Ranking antibody variants against a DUF4279 protein

An arginine on a helix offers a binder both a positive charge and a long side chain to pack against. It belongs to the target, a DUF4279 domain-containing protein from Methylobacteriaceae, in a site that also holds other arginines, prolines and alanines. All structures and binding effects described here come from computation, and none has been measured.

Target sequence: MERDRTRISLRIRHPSRTAAELCGALPFAPGRTWDVGAPRTDPRGTPRPGRYGESYATFPLSEGAGPPAEAVAATAERVAPYGERFLAWRAEGGTVEFFVGWFMEGGNAGDEFGPELLSRLGALGIGLSLDIYSGADA

Starting antibody Fv: VH: QVQLVQSGAEVKKPGASVKVSCKAFGYTFTSHVIHWVRQAPGQGLEWVGWINPANGLSNYAQKFQGRVTMTRDTSISTAYMELSRLRSDDTAVYYCARYNEKIIALDIWGQGTMVTVSS VL: DIQMTQSPSSVSASVGDRVTIACRASESILTFLNWYQQRPGKAPQLLIYAASKLHSGVPSRFSGSGSGTDFTLTINSLQPEDFATYYCQQSQSLPFTFGGGTKLEIK

The predicted pose of the binder on its target:
């Protein structure tokens, strides 16, 4: 049987700072980015109706085997030096989160986010967004 | 077939500029960041920078700041790297490579563009 | 910047041999280590990502291991097409940095 898999991106939204500012503040290779007020585009860069209401940047930080708590903990340690930036961005109206994809092997699974890990995420101003996929109904 | 196809070899004199192109095939050009990496003859690989084709945002290695500019034209699925004030130690093969954020790696590489800088 | 050190710089081996190539990072990069193969006159090609995961289409005779600072690439039962230069690369932080390469030559 294949084991569960977890992907983690750091995901930042900000009402006023640009994607360039967000990317320049961190030493990570970004994924998707856009600026607040920029016209929406499709994946080929063609304009779409509307404009983005906030700036956006993602930073893929983890991909591996296993359920999420251990990966989240390791990723939190990796980004911890930037915690004051995250808190400042949140104070400015932004959001900072781990976007966690959890690809379960079976129909159900569990994992424990211990109190020390949850306290650490809170202290860094990092929320969790879980996107969970079952493999058992395939 | 997913691939990146680069422009042909260039010979330049010191002080000139070169602009290398990288055309994407077989995938949505704006969905992946493009990184540029160079390799001097007989040497290892050196990261130059990245460009996000969706919005043109870029970031450069410190040693290239002020001399490199990365751009793109989404209508023809093509990324560009321009290096100015060329020196003999800029002689290298320049590669574009696609960043795959799901696996955190450069998964598709162009064939490379040899840039030779000689007087 | 994170320095990546490869050893050996070259190795001679015969078809059918097992070869191990080492890569060391100057600080922990967890499992954010990729391996690339570069055949003469060709672009690098991704072999291994996340220290140990085979990229699509890579033969199972290739394997990677390690975490933290010490990593290895192992090629079991060398084939003629495996004679190339191999590079490790850290993807934990920018700038991305590469090892100096290991040239695998036919004996």
């Amino acid at each position: 049987m294949e084991r569960d898999r977890t992907r983690i991106s750091l995901r930042i939204r900000h009402p006023s700072r640009t994607a360039a500012e967000l990317c320049g503040a961190l030493p990570f290779a970004p994924g998707r980015t856009w600026d607040v007020g920029a016209p929406r585009t499709d994946p080929r860069g063609t304009p779409r109706p509307g404009r983005y209401g906030e700036s956006y940047a993602t930073f893929p930080l983890s991909e591996g085997a296993g359920p999420p708590a251990e990966a989240v903990a390791a990723t939190a340690e990796r980004v911890a030096p930037y915690g004051e930036r995250f808190l400042a961005w949140r104070a400015e109206g932004g959001t900072v989160e781990f976007f966690v994809g959890w690809f379960m092997e079976g129909g159900n699974a569990g994992d424990e986010f211990g109190p020390e890990l949850l306290s650490r995420l809170g202290a860094l101003g990092i929320g969790l967004s879980l996107d969970i996929y079952s493999g058992a109904d395939a | 077939q997913v691939q990146l196809v680069q422009s042909g070899a260039e010979v330049k004199k010191p002080g000139a500029s070169v602009k290398v192109s990288c055309k994407a095939f077989g995938y949505t050009f704006t969905s992946h960041v493009i990184h540029w990496v160079r390799q001097a003859p007989g040497q290892g690989l050196e990261w130059v920078g990245w460009i996000n084709p969706a919005n043109g945002l870029s970031n450069y290695a410190q040693k290239f700041q002020g001399r490199v500019t990365m751009t793109r034209d989404t209508s023809i699925s093509t990324a560009y790297m321009e290096l100015s004030r060329l020196r003999s130690d800029d002689t290298a093969v320049y590669y574009c490579a696609r960043y795959n954020e799901k696996i955190i790696a450069l998964d598709i590489w162009g064939q490379g563009t040899m840039v030779t800088v000689s007087s | 910047d994170i320095q990546m050190t490869q050893s050996p710089s070259s190795v001679s081996a015969s078809v059918g041999d097992r070869v191990t190539i080492a890569c060391r990072a100057s600080e922990s990069i967890l499992t954010f280590l990729n391996w690339y193969q570069q055949r003469p006159g060709k672009a690098p090609q991704l072999l291994i990502y996340a220290a140990s995961k085979l990229h699509s289409g890579v033969p199972s005779r290739f394997s990677g291991s390690g975490s933290g600072t010490d990593f290895t690439l192992t090629i079991n039962s060398l084939q003629p097409e495996d004679f190339a230069t191999y590079y490790c690369q850290q993807s934990q932080s920018l700038p991305f940095t590469f090892g100096g390469g290991t040239k695998l030559e036919i004996k």

Numbering runs sequentially along each chain, and antibody residues are marked heavy-chain or light-chain. Each mutant is made from, and compared with, the best design so far.

What does heavy-chain K102F do, where a CDR-H3 lysine lies against target Arg7?

Prediction: The mutation is computed to be favorable and is carried forward. Phenylalanine also rests on Arg7, probably keeping the packing without pairing two positive charges.

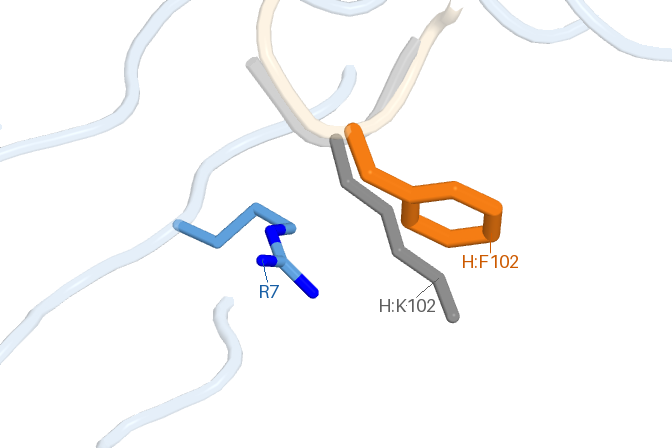
Heavy-chain K102F beside target Arg7, with the old side chain gray, the new one orange and target residues blue. Only one of the repeated predictions is pictured each time, with dashes for its possible hydrogen bonds; some don't hold up in repeat predictions, and the text doesn't count them.

What about heavy-chain W50M with light-chain S91W, where the tryptophan contacts target Cys23 and Pro30 and the serine grazes Arg78?

Prediction: The pair is predicted to be strongly deleterious, and the antibody cannot be reliably placed. Lost ring packing or added bulk could be responsible.

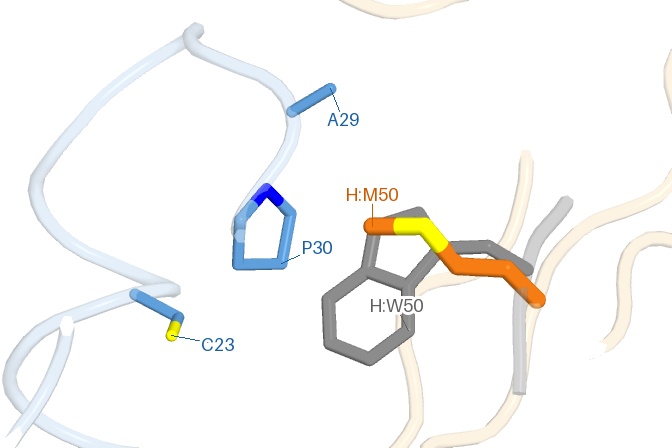
Heavy-chain W50M with target Cys23, Ala29 and Pro30.

How does heavy-chain N55Y/L57Y fare? The asparagine hydrogen-bonds to the backbone and side chain of target Thr33, while the leucine touches Ala19, Ala20 and Thr33.

Prediction: This mutant is computed to be highly unfavorable. No dependable binding geometry emerges, perhaps because two large rings cannot fit here.

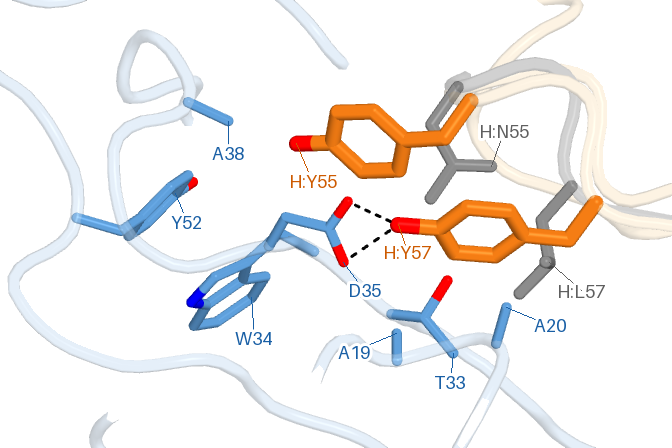
Heavy-chain N55Y/L57Y among target residues including Ala19, Ala20 and Thr33.

What follows from heavy-chain Y99Q, which replaces a ring lying against target Ala29 and Pro60?

Prediction: It is predicted to be strongly deleterious, leaving the complex uncertain. Flexible, polar glutamine may cover these nonpolar residues poorly.

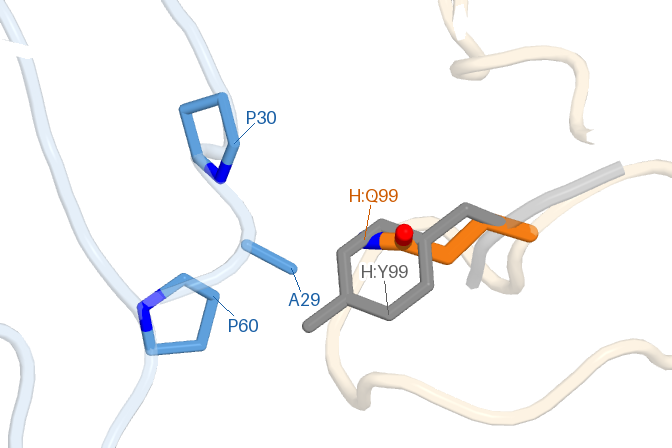
Heavy-chain Y99Q, laid onto the earlier design's pose, with target Ala29, Pro30 and Pro60.

And light-chain F96L, where a CDR-L3 phenylalanine meets target Ala29?

Prediction: The swap is computed to be highly unfavorable, with no trustworthy placement. Leucine is hydrophobic too, so the ring's size or shape probably matters.

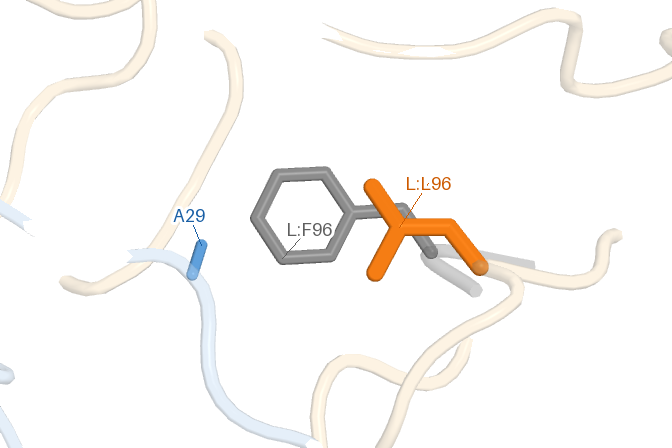
Light-chain F96L beside target Ala29.

What happens with light-chain L94M? The leucine covers target Pro27, Phe28 and Ala29, and its backbone hydrogen-bonds to that of Pro27.

Prediction: Methionine is predicted to be strongly deleterious, although it keeps those contacts. Elsewhere, heavy-chain Leu57 replaces heavy-chain Trp50 against target Cys23, and light-chain Ser93 loses its packing on target Pro27. These small shifts do not clearly explain so large a loss.

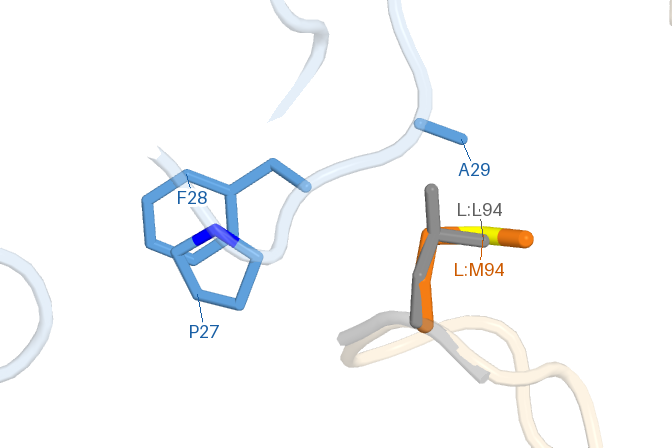
Light-chain L94M with target Pro27, Phe28 and Ala29.

What does light-chain F32N do to a CDR-L1 position that presses on target Leu61, Ser62 and Arg78?

Prediction: The mutation is computed to be highly favorable and is kept. Asparagine only brushes Leu61 and Arg78, so its contacts offer little explanation. A small, neutral side chain may let the surrounding loops settle better.

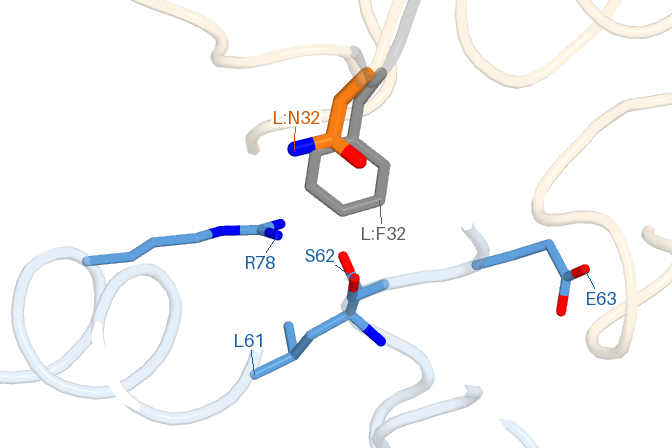
Light-chain F32N with target Leu61, Ser62, Glu63 and Arg78.

How about light-chain K53S/Q92Y? The lysine skims target Arg5 and Ala65; the glutamine lies along Arg78, hydrogen-bonding to it through both backbone and side chain.

Prediction: Together they are predicted to be beneficial, and both are kept. Serine hydrogen-bonds to Arg5, while tyrosine retains the backbone bond and packing with Arg78. Less charge repulsion or a broader packing surface could help, but neither mutation is tested alone.

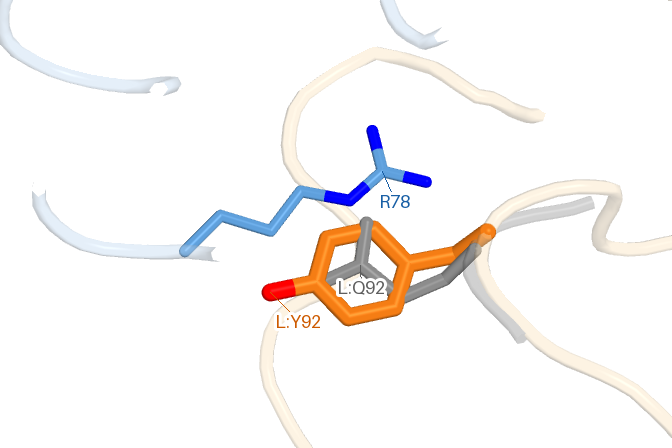
Light-chain Q92Y beside target Arg78.

What comes of heavy-chain T28A/L57T, where the threonine touches target Arg44 and the leucine touches Ala19 and Ala20?

Prediction: The pair is predicted to be neutral and is not adopted. Alanine still reaches Arg44, and the new threonine reaches Ala20. Heavy-chain Tyr99 and Glu101 gain contacts with target Ala29 and Gly31, possibly offsetting the loss at Ala19.

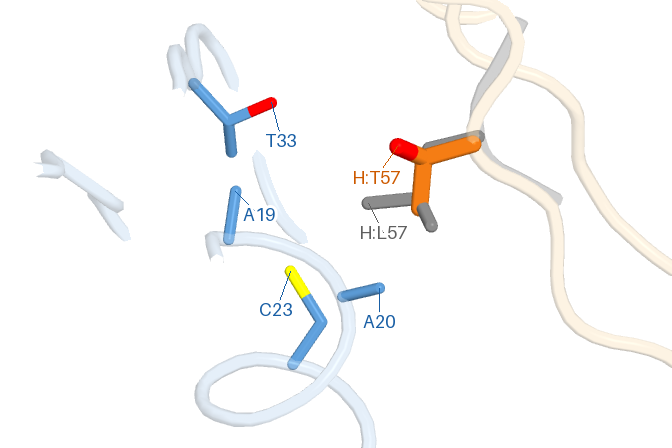
Heavy-chain L57T with target Ala19, Ala20, Cys23 and Thr33.

What if heavy-chain S31V accompanies light-chain S53R? The first serine just reaches target Pro43, and the second hydrogen-bonds to Arg5.

Prediction: The effect is computed to be neutral, so both serines stay. Valine takes over contact with target Arg44 from heavy-chain Thr28. The new arginine lies against Arg5 despite their like charges, suggesting that the serine's hydrogen bond is dispensable.

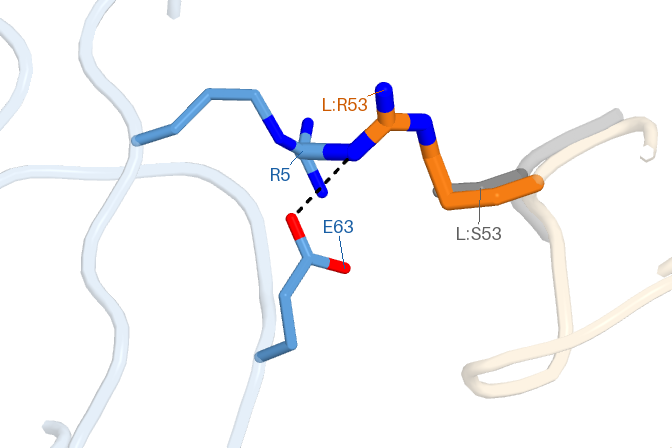
Light-chain S53R with target Arg5 and Glu63.

How does heavy-chain N52D with light-chain L94A compare? The asparagine hydrogen-bonds to target Thr33, and the leucine spans Pro27 to Ala29.

Prediction: The combination is predicted to be strongly deleterious. Aspartate still bonds to Thr33, and alanine keeps the backbone bond to Pro27 but none of the leucine's packing. Despite new contacts elsewhere, heavy-chain Asn55 also loses its bond to the Thr33 backbone. Lost packing is a plausible cause, though the added charge may contribute.

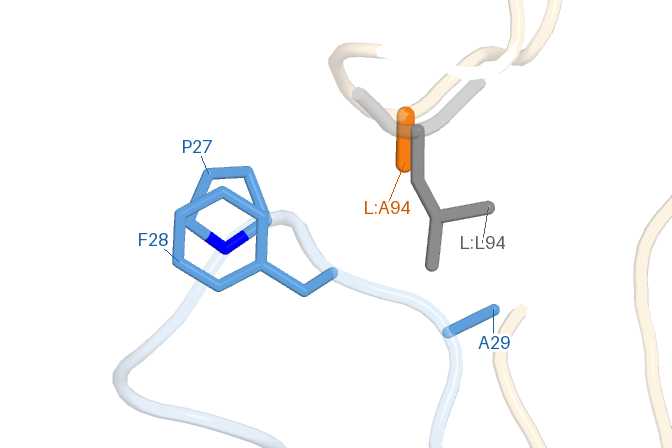
Light-chain L94A with target Pro27, Phe28 and Ala29.

What about heavy-chain I104Q with light-chain N32E? The isoleucine sits on target Pro60, Leu61 and Ser62, and the asparagine now hydrogen-bonds to the Leu61 backbone.

Prediction: This mutant is computed to be highly unfavorable. Glutamine keeps the packing and bonds to the Leu61 and Ser62 backbone, and glutamate forms a salt bridge with target Arg78, while heavy-chain Asn55 loses its bond to the target Thr33 backbone. The new polar contacts may not repay the cost of stripping water from these groups.

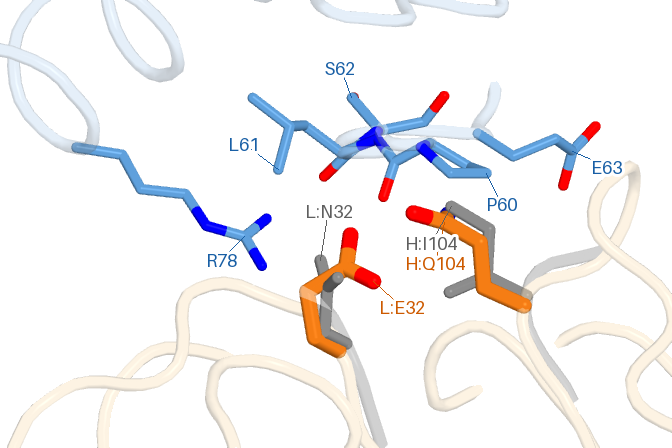
Heavy-chain I104Q and light-chain N32E with target Pro60 to Glu63 and Arg78.

What does light-chain Y92L do, given that the tyrosine rests on target Arg78 and bonds to it through its backbone?

Prediction: Leucine is predicted to be neutral and is not retained. It preserves the packing without the hydrogen bond. New contacts, including a salt bridge from light-chain Glu27 to target Arg78, may compensate.

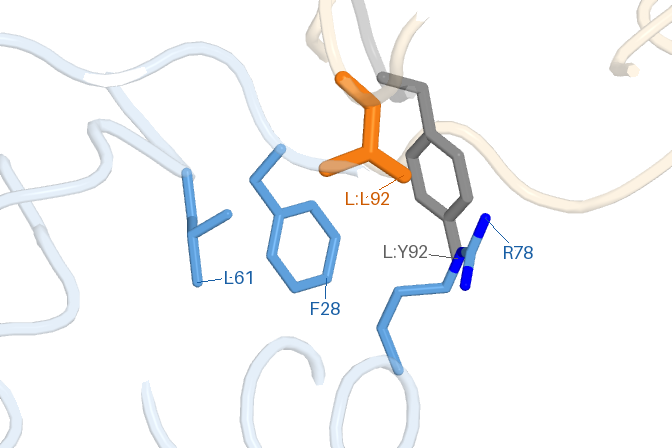
Light-chain Y92L with target Phe28, Leu61 and Arg78.

And heavy-chain Y99A/E101S? Here the tyrosine lightly touches target Ala29, Pro30 and Pro60, and the glutamate lies against Pro60.

Prediction: The double mutation is computed to be highly unfavorable. Neither new residue holds a steady target contact, and heavy-chain Asn55 and Ile104 lose some of theirs, although others form elsewhere. Taken with heavy-chain Y99Q, this suggests that the tyrosine may support the shape of CDR-H3, but the glutamate's share is unknown.

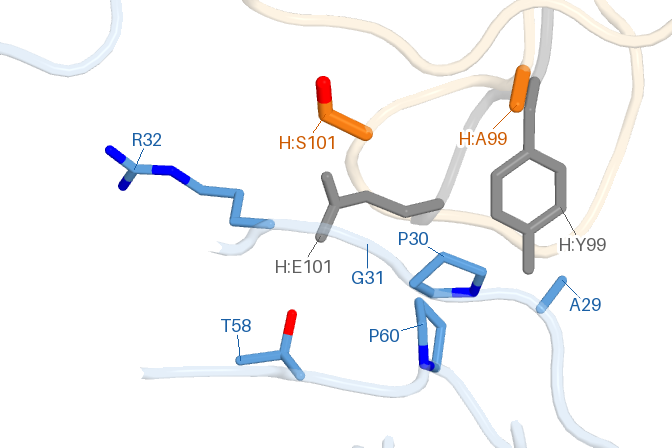
Heavy-chain Y99A/E101S with target Ala29 to Arg32, Thr58 and Pro60.

What is the effect of light-chain L30T, where leucine leans on target Arg78?

Prediction: It is predicted to be neutral, and leucine stays. Threonine makes no lasting target contact, so this packing appears to contribute little.

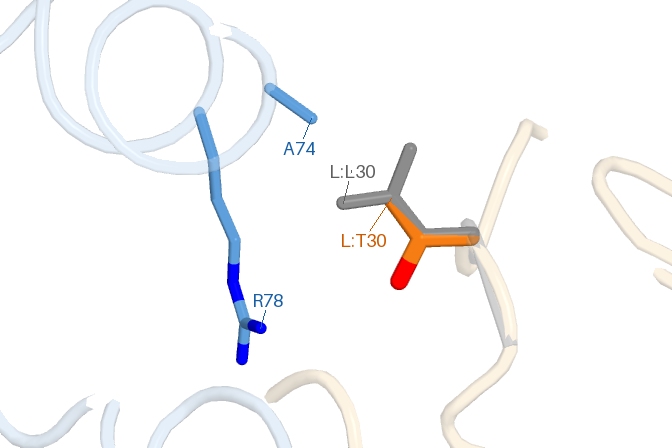
Light-chain L30T with target Ala74 and Arg78.

How does light-chain S93G fare, where serine grazes target Pro27?

Prediction: Glycine is computed to make essentially no difference and is not adopted. It grazes Pro27 too, suggesting that the side chain adds little.

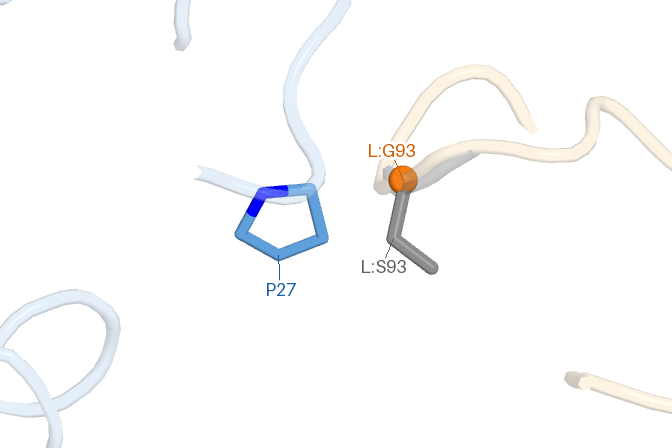
Light-chain S93G beside target Pro27.

The best design overall carries heavy-chain K102F and light-chain F32N/K53S/Q92Y. This set is computed to be highly favorable relative to the start, with a confidently modelled interface.

Final design: VH: QVQLVQSGAEVKKPGASVKVSCKAFGYTFTSHVIHWVRQAPGQGLEWVGWINPANGLSNYAQKFQGRVTMTRDTSISTAYMELSRLRSDDTAVYYCARYNEFIIALDIWGQGTMVTVSS VL: DIQMTQSPSSVSASVGDRVTIACRASESILTNLNWYQQRPGKAPQLLIYAASSLHSGVPSRFSGSGSGTDFTLTINSLQPEDFATYYCQQSYSLPFTFGGGTKLEIK

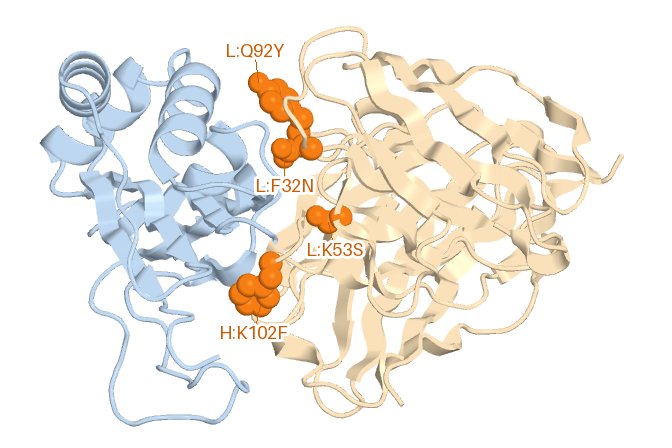
The final complex, with the target pale blue, the antibody pale orange and side chains that differ from the start as orange spheres.

The predictions favor closely fitted nonpolar cover for target Pro27 to Pro30, from light-chain Leu94 and Phe96, with an aromatic heavy-chain Tyr99 nearby. Paired mutations suggest, less directly, keeping heavy-chain Trp50 on target Pro30, hydrophobic heavy-chain Ile104 over target Pro60 to Ser62, and the amides of heavy-chain Asn52 and Asn55 at target Thr33.

They also favor phenylalanine over lysine at heavy-chain 102, facing target Arg7, and a small, neutral amide at light-chain 32, facing target Leu61. Light-chain 92 accepts either tyrosine or leucine against target Arg78, while light-chain 30, 53 and 93 appear tolerant. The changes to avoid are reshaping the side chains around target Ala29, putting large rings beside target Thr33, and adding polar groups merely because they can form more bonds.